# Substitutions in an antibody Fv against a Protofrankia mRNA interferase

The target was an mRNA interferase from Protofrankia: MTPGEVLLVDLDPVAGNEQGGLRPVVVISNTGYDQLVAGRLLVVCPITSRDRALAHHVPVTRAPTHRLNRPSWVMCEQPRTISSRRVSRRLGTLAPTDIDQVAVVVRRLLHHE

The starting Fv, with each chain numbered sequentially: VH: EVQLVESGGGLVQPKGSLKLSCAASGFTFSTFAMNWVRQAPGKGLEWVARIRDKANNYVTYYADSVKDRFTISRDDSQSMLYLQMNNLKTEDTAMYYCVRGSLAYWGQGTSVTVSS VL: DIQMTQSPASLSASVGETVTITCRASGNVDENLAWFQQKQGKSPQLLVYNAGFLLDGVPSRFSGSGSGTQYSLKINSLQPEDFGSYYCQHQEGDIFTFGGGTKLEIK

Co-folded model of the target and the binder:
Amino acid sequence: MTPGEVLLVDLDPVAGNEQGGLRPVVVISNTGYDQLVAGRLLVVCPITSRDRALAHHVPVTRAPTHRLNRPSWVMCEQPRTISSRRVSRRLGTLAPTDIDQVAVVVRRLLHHE
Amino acid sequence: EVQLVESGGGLVQPKGSLKLSCAASGFTFSTFAMNWVRQAPGKGLEWVARIRDKANNYVTYYADSVKDRFTISRDDSQSMLYLQMNNLKTEDTAMYYCVRGSLAYWGQGTSVTVSS
Amino acid sequence: DIQMTQSPASLSASVGETVTITCRASGNVDENLAWFQQKQGKSPQLLVYNAGFLLDGVPSRFSGSGSGTQYSLKINSLQPEDFGSYYCQHQEGDIFTFGGGTKLEIK
């Protein structure tokens, strides 16, 4: 899995008050991390179909490289680590400019540590 | 490939018992909640029962229509899901589907007929 | 408990027509709503998840939409393989609820 891959993941069941169920996500972990964990873990951001007009929600450009079939936003404030066993389907890859923008916004939110 | 194969369906008399099985493969069974969903002939889909994974202590949930008569269970070492059906009624006649997690993966179903 | 009211219960249409199936929830399901297709004699198959995202391999003539308590599945330019039954579904934690279904028949 490489940064910018769009995945359908099954987060059922969840612990406590976490959101569950089928969710589209984008991979934000790099290939170095993927090799370190032998492909077992991914860091992802969820994708929503609701425009909440938030600066940290990056709009997804429609592209032939992915199959998100409605207006979509990457919720960059909600990075999560998931098991790769949670991946149900691969939906393609974000446009390169969107991958870069997601990375920029995520890094801005994690300015310390 | 995720595969779910049900078995154990058949003809049974009212007030009888039957145990359904579902053999799972192609995924780490112990990390997913599992469900049974049924469909009476010519009718819609009805969720029946769910069992959580090992990390969530195998907690179970049932539709009101089957509570206290049906028992869902699992054997993670054999990747098997079960449904023990007791005190069967004619309205339990249905195709029974084994379904993983958030219902993205369904088995082919096994048919149960409760009739005199 | 959230109840799902699906309409119409049955629908006749011709190949090439556009149809819309609706699903009303008794409370806000916050787009946690799926659509399933079931062809006669087969298991249900997931088409749409999270209200509007199509599962891979589902033709683009299908579209899901809605928010809050009102959701719809639209099928543009019906094809012969689209006839069958359709169900909406919501998951609230560990409880699953299906709509009553819509049988889509060829006219």

All structures and binding changes came from a computational model judging predicted interfaces, not from measurement.

## 1. VL Tyr49→Lys and Phe53→Tyr

According to the prediction, VL Tyr49→Lys with Phe53→Tyr made the binder far worse at holding the target. Both original rings had touched target Pro24, with Tyr49 also against target Leu8 and Leu22. The variant could not be placed reliably, perhaps because lysine brought charge into that hydrophobic patch. The starting design remained the incumbent, the best so far.

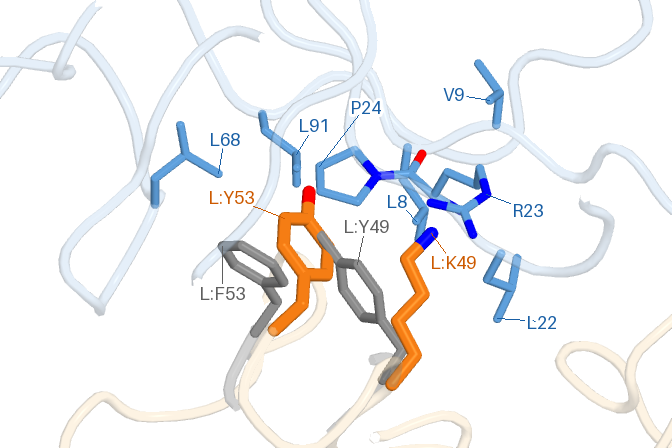
VL Tyr49→Lys and Phe53→Tyr overlaid on the starting pose near target Leu8, Leu22 and Pro24, with old side chains gray, new ones orange and target residues blue. The close-ups each come from a single predicted structure, whose polar contacts are dashed; a bond that most other predictions lack is treated as absent in the text.

## 2. VL Phe53→Tyr and Leu55→Tyr

For the VL Phe53→Tyr and Leu55→Tyr variant, the modelled interface bound better. Tyr53 kept the packing against target Pro24 and Leu68 while adding hydrogen bonds to target Ser72 and the Thr48 and Ser49 backbone. Position 55 moved from target Arg89 to the hydrophobic Leu8 and Leu22. Either substitution could have helped, and both entered the incumbent. Lys49 now looked the likelier culprit in variant 1.

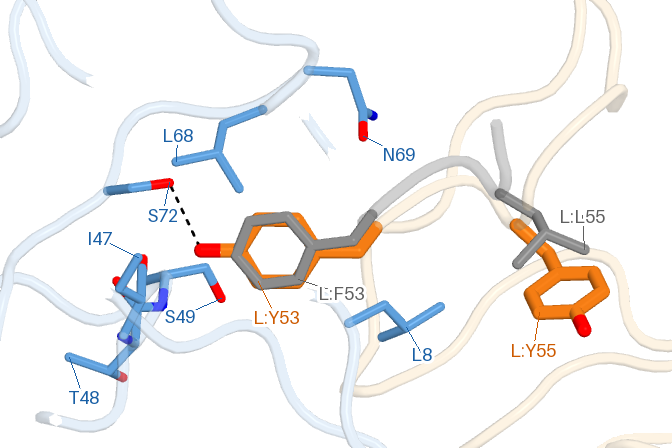
VL Phe53→Tyr and Leu55→Tyr with target Leu8, Thr48, Ser49 and Ser72.

## 3. VH Arg52→Leu and VL Tyr53→Val

For VH Arg52→Leu with VL Tyr53→Val, the model expected binding to fall sharply. No dependable pose emerged, and the incumbent stayed. Leucine could not reproduce arginine's hydrogen bond to the target Val14 backbone, and valine lacked tyrosine's ring and hydroxyl, so either loss may have mattered.

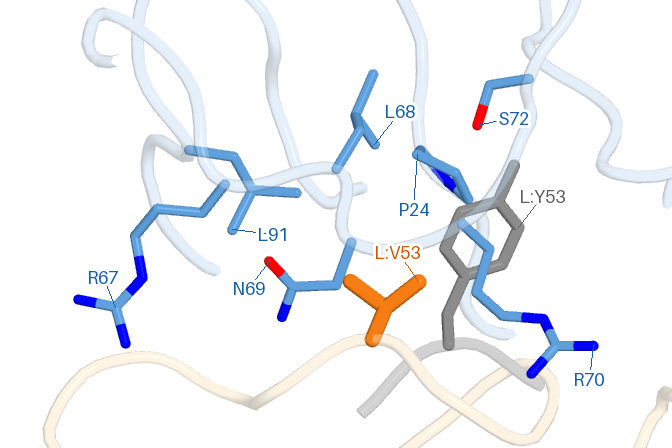
VL Tyr53→Val with target Pro24, Leu68 and Ser72.

## 4. VH Arg50→Pro and VL Tyr55→Arg

Once VH Arg50→Pro and VL Tyr55→Arg were introduced, the binder was predicted to bind more loosely. Neither new residue made a lasting contact, forfeiting the VH salt bridge to target Asp12 and the VL packing on target Leu8 and Leu22. Arginine probably suited those leucines poorly. The pair was dropped.

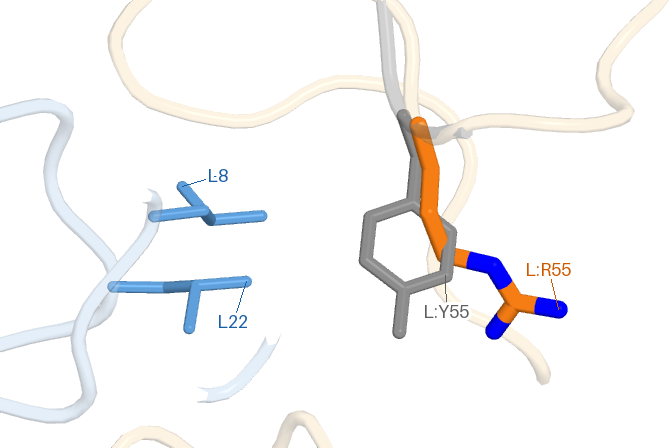
VL Tyr55→Arg with target Leu8 and Leu22.

## 5. VL Tyr53→Pro and Asp56→Tyr

According to the prediction, VL Tyr53→Pro with Asp56→Tyr weakened the binder's hold. Proline touched only target Arg70, giving up tyrosine's broad packing and hydrogen bonds. Tyr56 still lay against target Arg89 but, being neutral, lost the salt bridges to target Arg67 and Arg89. The incumbent stood.

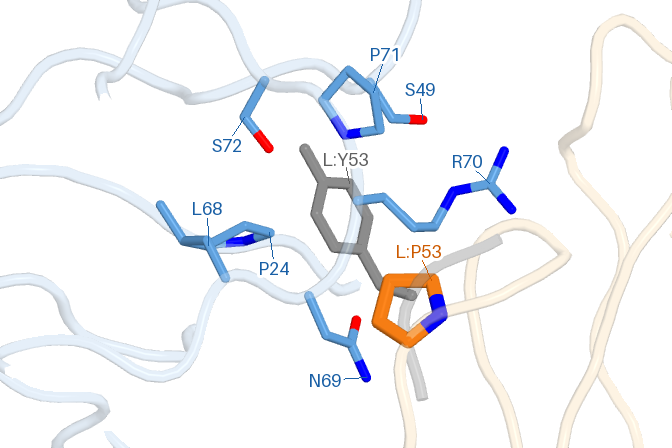
VL Tyr53→Pro with target Pro24, Arg70 and Ser72.

## 6. VL Glu31→Asp and Leu54→Ala

For the VL Glu31→Asp and Leu54→Ala variant, the computed interface bound about as well as before. Glu31 had hydrogen-bonded to target Ser49, and Leu54 had held target Asn69 through packing and a backbone hydrogen bond. The shorter replacements only grazed those partners, so the contacts did not explain the tolerance. Neither was kept.

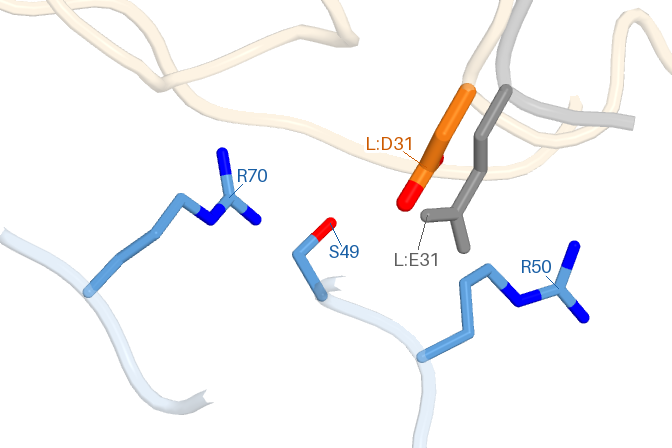
VL Glu31→Asp with target Ser49, Arg50 and Arg70.

## 7. VH Ser102→Arg and VL Asp30→Asn

For VH Ser102→Arg with VL Asp30→Asn, the model expected a steep drop in binding. Serine had hydrogen-bonded to target Asp10 through both backbone and side chain, while aspartate had formed salt bridges with target Arg50 and Arg52. Crowding or lost charge could explain why no convincing pose appeared. The incumbent remained.

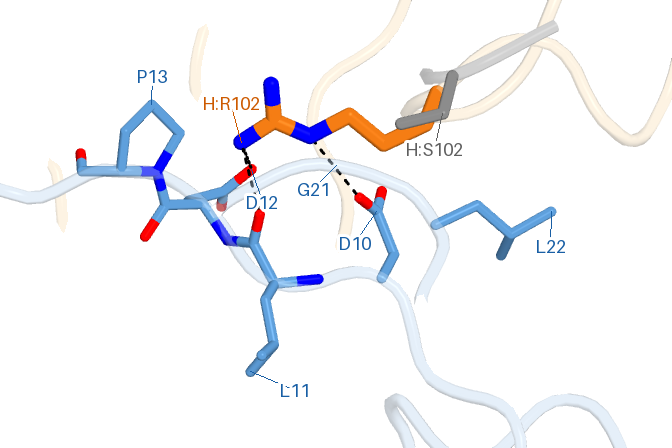
VH Ser102→Arg with target Asp10, Gly21 and Leu22.

## 8. VL Tyr53→Asp and Asp56→Glu

With VL Tyr53→Asp and Asp56→Glu in place, predicted binding was looser. Asp53 gained a salt bridge to target Arg70 but surrendered the tyrosine's contacts. Glu56 kept its charge yet lost the bridges to target Arg67 and Arg89, suggesting that side-chain length mattered too. Both were discarded.

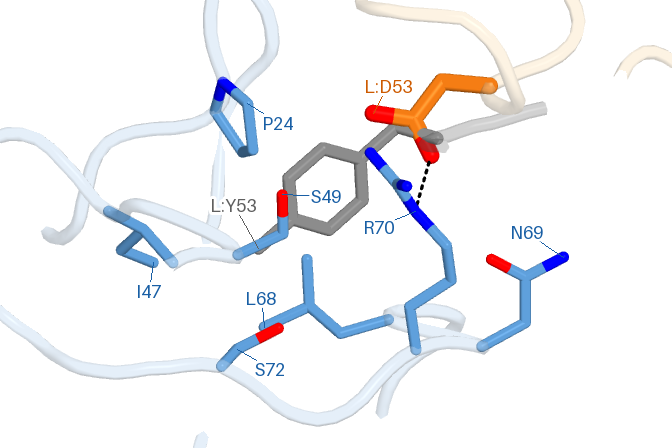
VL Tyr53→Asp with target Pro24, Arg70 and Ser72.

## 9. VH Ser102→Arg and VL Gly52→Glu

According to the prediction, VH Ser102→Arg with VL Gly52→Glu left the binder much worse at holding the target. Its placement was uncertain. Arginine may again have crowded the site by target Asp10, while glutamate may have disturbed glycine's backbone hydrogen bond to target Asn69. The incumbent was unchanged.

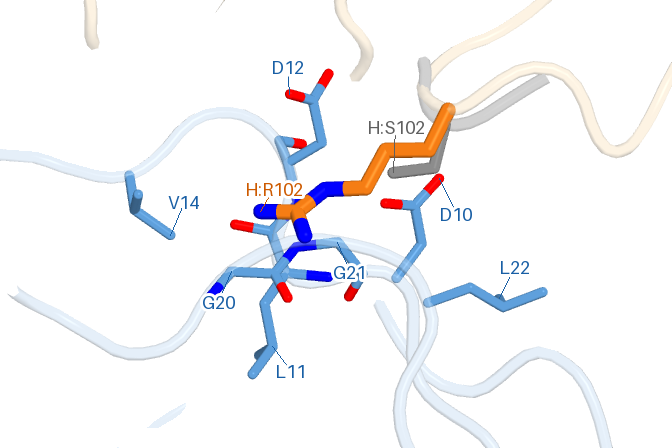
VH Ser102→Arg overlaid on the incumbent's pose near target Asp10 and Gly21.

## 10. VH Thr28→Ser and Ala104→Glu

For the VH Thr28→Ser and Ala104→Glu variant, the modelled interface bound better. Ser28 rested on target Arg85 as threonine had. Where alanine had scarcely reached target Leu22, Glu104 packed against it and hydrogen-bonded to target Ser88. That reach plausibly helped, although the substitutions were not tested separately. Meanwhile, the salt bridge to target Asp12 passed from VH Arg50 to VH Arg52. This variant became the incumbent.

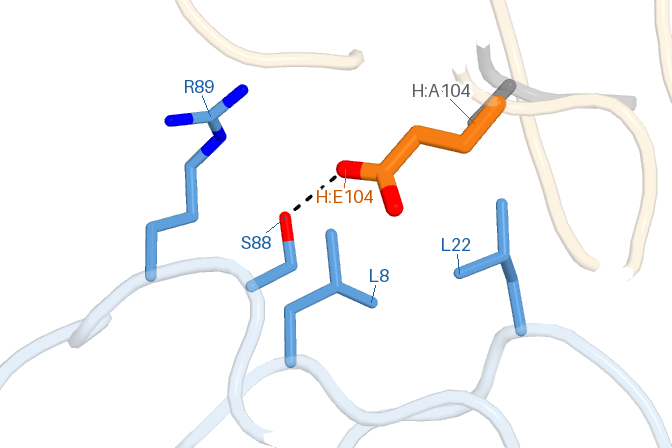
VH Ala104→Glu with target Leu22, Ser88 and Arg89.

## 11. VH Ser102→Thr and Tyr105→Phe

For VH Ser102→Thr with Tyr105→Phe, the model expected binding to fall. Threonine preserved the hydrogen bonds to target Asp10 and added one to the target Leu22 backbone, but phenylalanine lost tyrosine's bond to target Arg89. The missing hydroxyl or threonine's extra bulk may have outweighed the gain. Neither was retained.

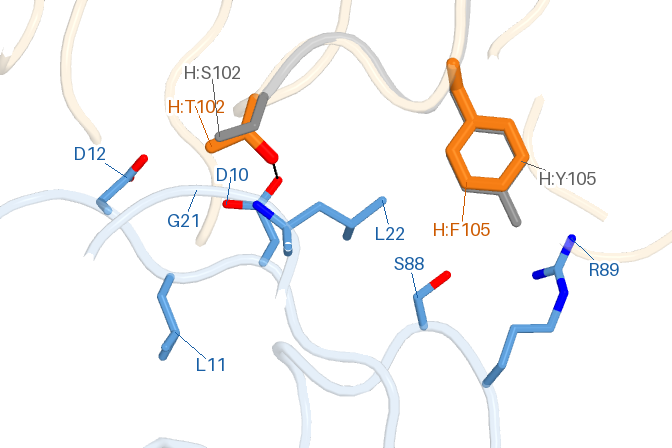
VH Ser102→Thr and Tyr105→Phe with target Asp10, Leu22 and Arg89.

## 12. VH Ser102→His and VL Gly52→Ser

Once VH Ser102→His and VL Gly52→Ser were made, the binder was predicted to bind far more loosely. Histidine kept a side-chain hydrogen bond to target Asp10 but lost the backbone one. VL position 52 traded its backbone bond to target Asn69 for a bond to target Ser49. Larger residues may have displaced both loops. The incumbent stayed.

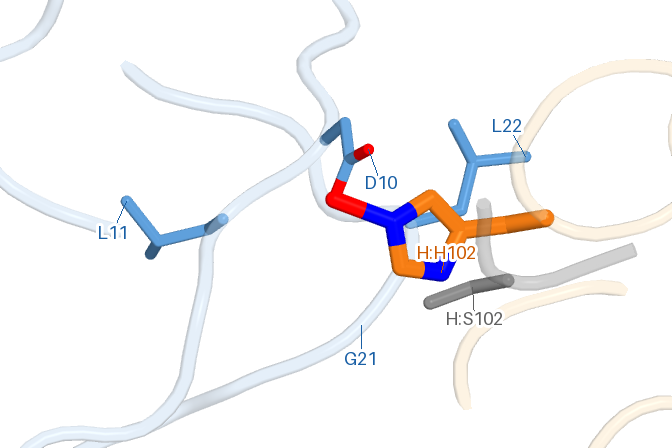
VH Ser102→His with target Asp10, Gly21 and Leu22.

## 13. VH Ser102→Gln and VL Asp30→Glu

According to the prediction, VH Ser102→Gln with VL Asp30→Glu greatly weakened the binder's hold. Glutamine, like histidine, lost the backbone bond to target Asp10. Glu30 lost the salt bridges to target Arg50 and Arg52 and merely brushed target Gln19, so conserving charge did not conserve contacts. The pair was rejected.

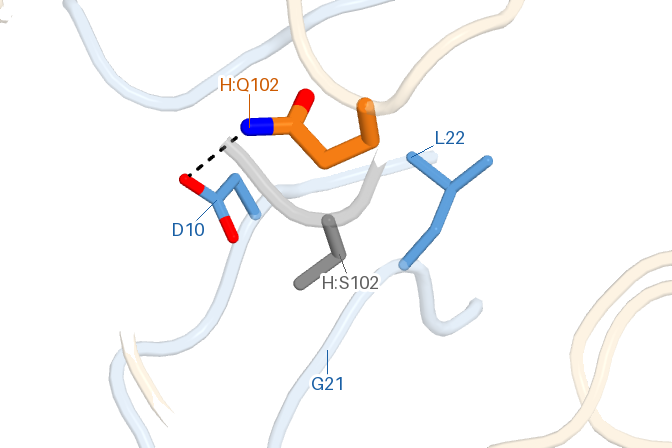
VH Ser102→Gln with target Asp10, Gly21 and Leu22.

## 14. VL Leu54→Gly and Gly93→Ala

For the VL Leu54→Gly and Gly93→Ala variant, the computed interface bound far worse. Position 93 remained marginal beside target Pro13, while VL positions 52 and 54 both let go of target Asn69. Since alanine had been tolerated at 54, glycine's flexibility may have unsettled the loop, though a cost from Ala93 could not be excluded. The incumbent stood.

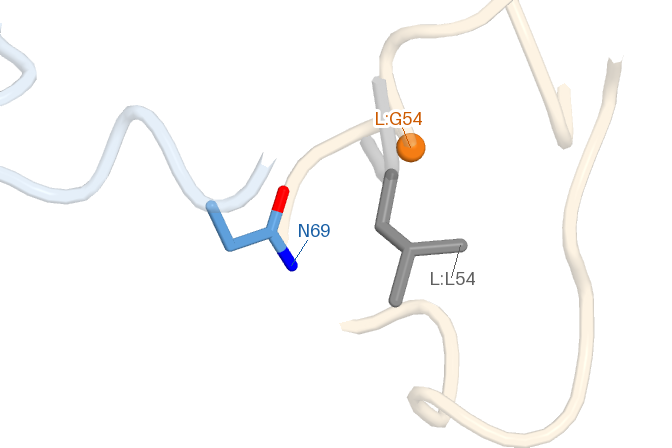
VL Leu54→Gly with target Asn69.

## 15. VH Arg50→Lys and Asp53→Asn

For VH Arg50→Lys with Asp53→Asn, the model expected binding to rise. The incumbent's Arg50 had no stable contact, whereas Lys50 took over the salt bridge to target Asp12 from VH Arg52. Asn53 gave up a bridge to target Arg86 but packed against target Pro13 and removed a negative charge beside target Asp12. Better charge matching was a plausible cause, and both substitutions joined the incumbent.

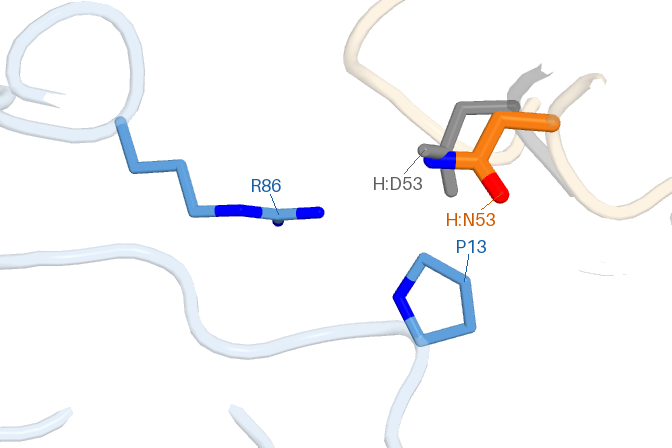
VH Asp53→Asn with target Pro13 and Arg86.

## 16. VL Asp30→Glu and Tyr53→Thr

With VL Asp30→Glu and Tyr53→Thr in place, predicted binding was much looser. No trustworthy pose was found. Glutamate may again have missed target Arg50 and Arg52, and threonine was probably too short to replace tyrosine across target Pro24, Leu68 and Ser72. Neither was carried forward.

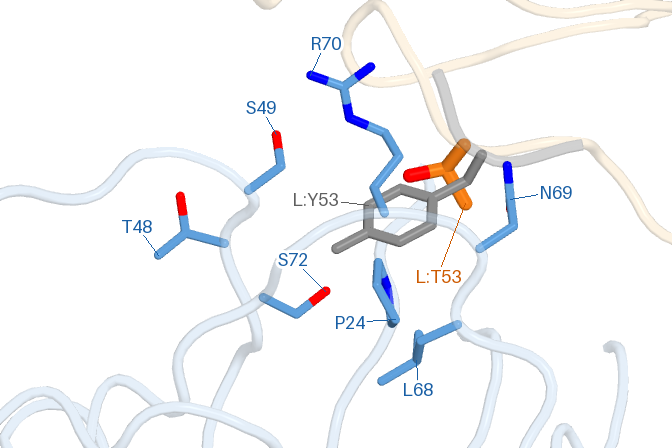
VL Tyr53→Thr overlaid on the incumbent's pose near target Pro24, Leu68 and Ser72.

## The final design and what the predictions favored

Variant 15 was the best overall: VH: EVQLVESGGGLVQPKGSLKLSCAASGFSFSTFAMNWVRQAPGKGLEWVAKIRNKANNYVTYYADSVKDRFTISRDDSQSMLYLQMNNLKTEDTAMYYCVRGSLEYWGQGTSVTVSS VL: DIQMTQSPASLSASVGETVTITCRASGNVDENLAWFQQKQGKSPQLLVYNAGYLYDGVPSRFSGSGSGTQYSLKINSLQPEDFGSYYCQHQEGDIFTFGGGTKLEIK

It carried VH Thr28→Ser, Arg50→Lys, Asp53→Asn and Ala104→Glu, plus VL Phe53→Tyr and Leu55→Tyr. Its interface was modelled with confidence, and it was predicted to bind far better than the start.

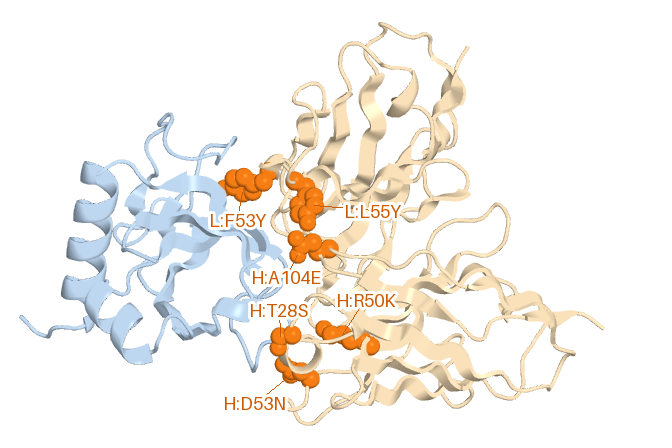
The final complex, with the target pale blue, the binder pale orange and substituted side chains as orange spheres.

Because substitutions came in pairs, preferences at single positions remained inferences. In VL, the predictions favored tyrosines at 49, 53 and 55, whose rings covered target Leu8, Leu22, Pro24 and Leu68, with the latter two also hydrogen-bonding. They favored aspartate at 30, facing target Arg50 and Arg52, and at 56, facing target Arg67 and Arg89. VL Gly52 and Leu54 supplied backbone bonds to target Asn69.

In VH, they favored a small serine at 102 against target Asp10, and longer hydrogen-bonding side chains, Glu104 and Tyr105, toward target Ser88 and Arg89. Around target Asp12 and Pro13, they preferred positive VH Lys50 with neutral VH Asn53.

The predictions argued against enlarging VH Ser102 or VL Gly52, removing the three VL rings, lengthening or neutralizing the two VL aspartates, and placing glycine at VL 54.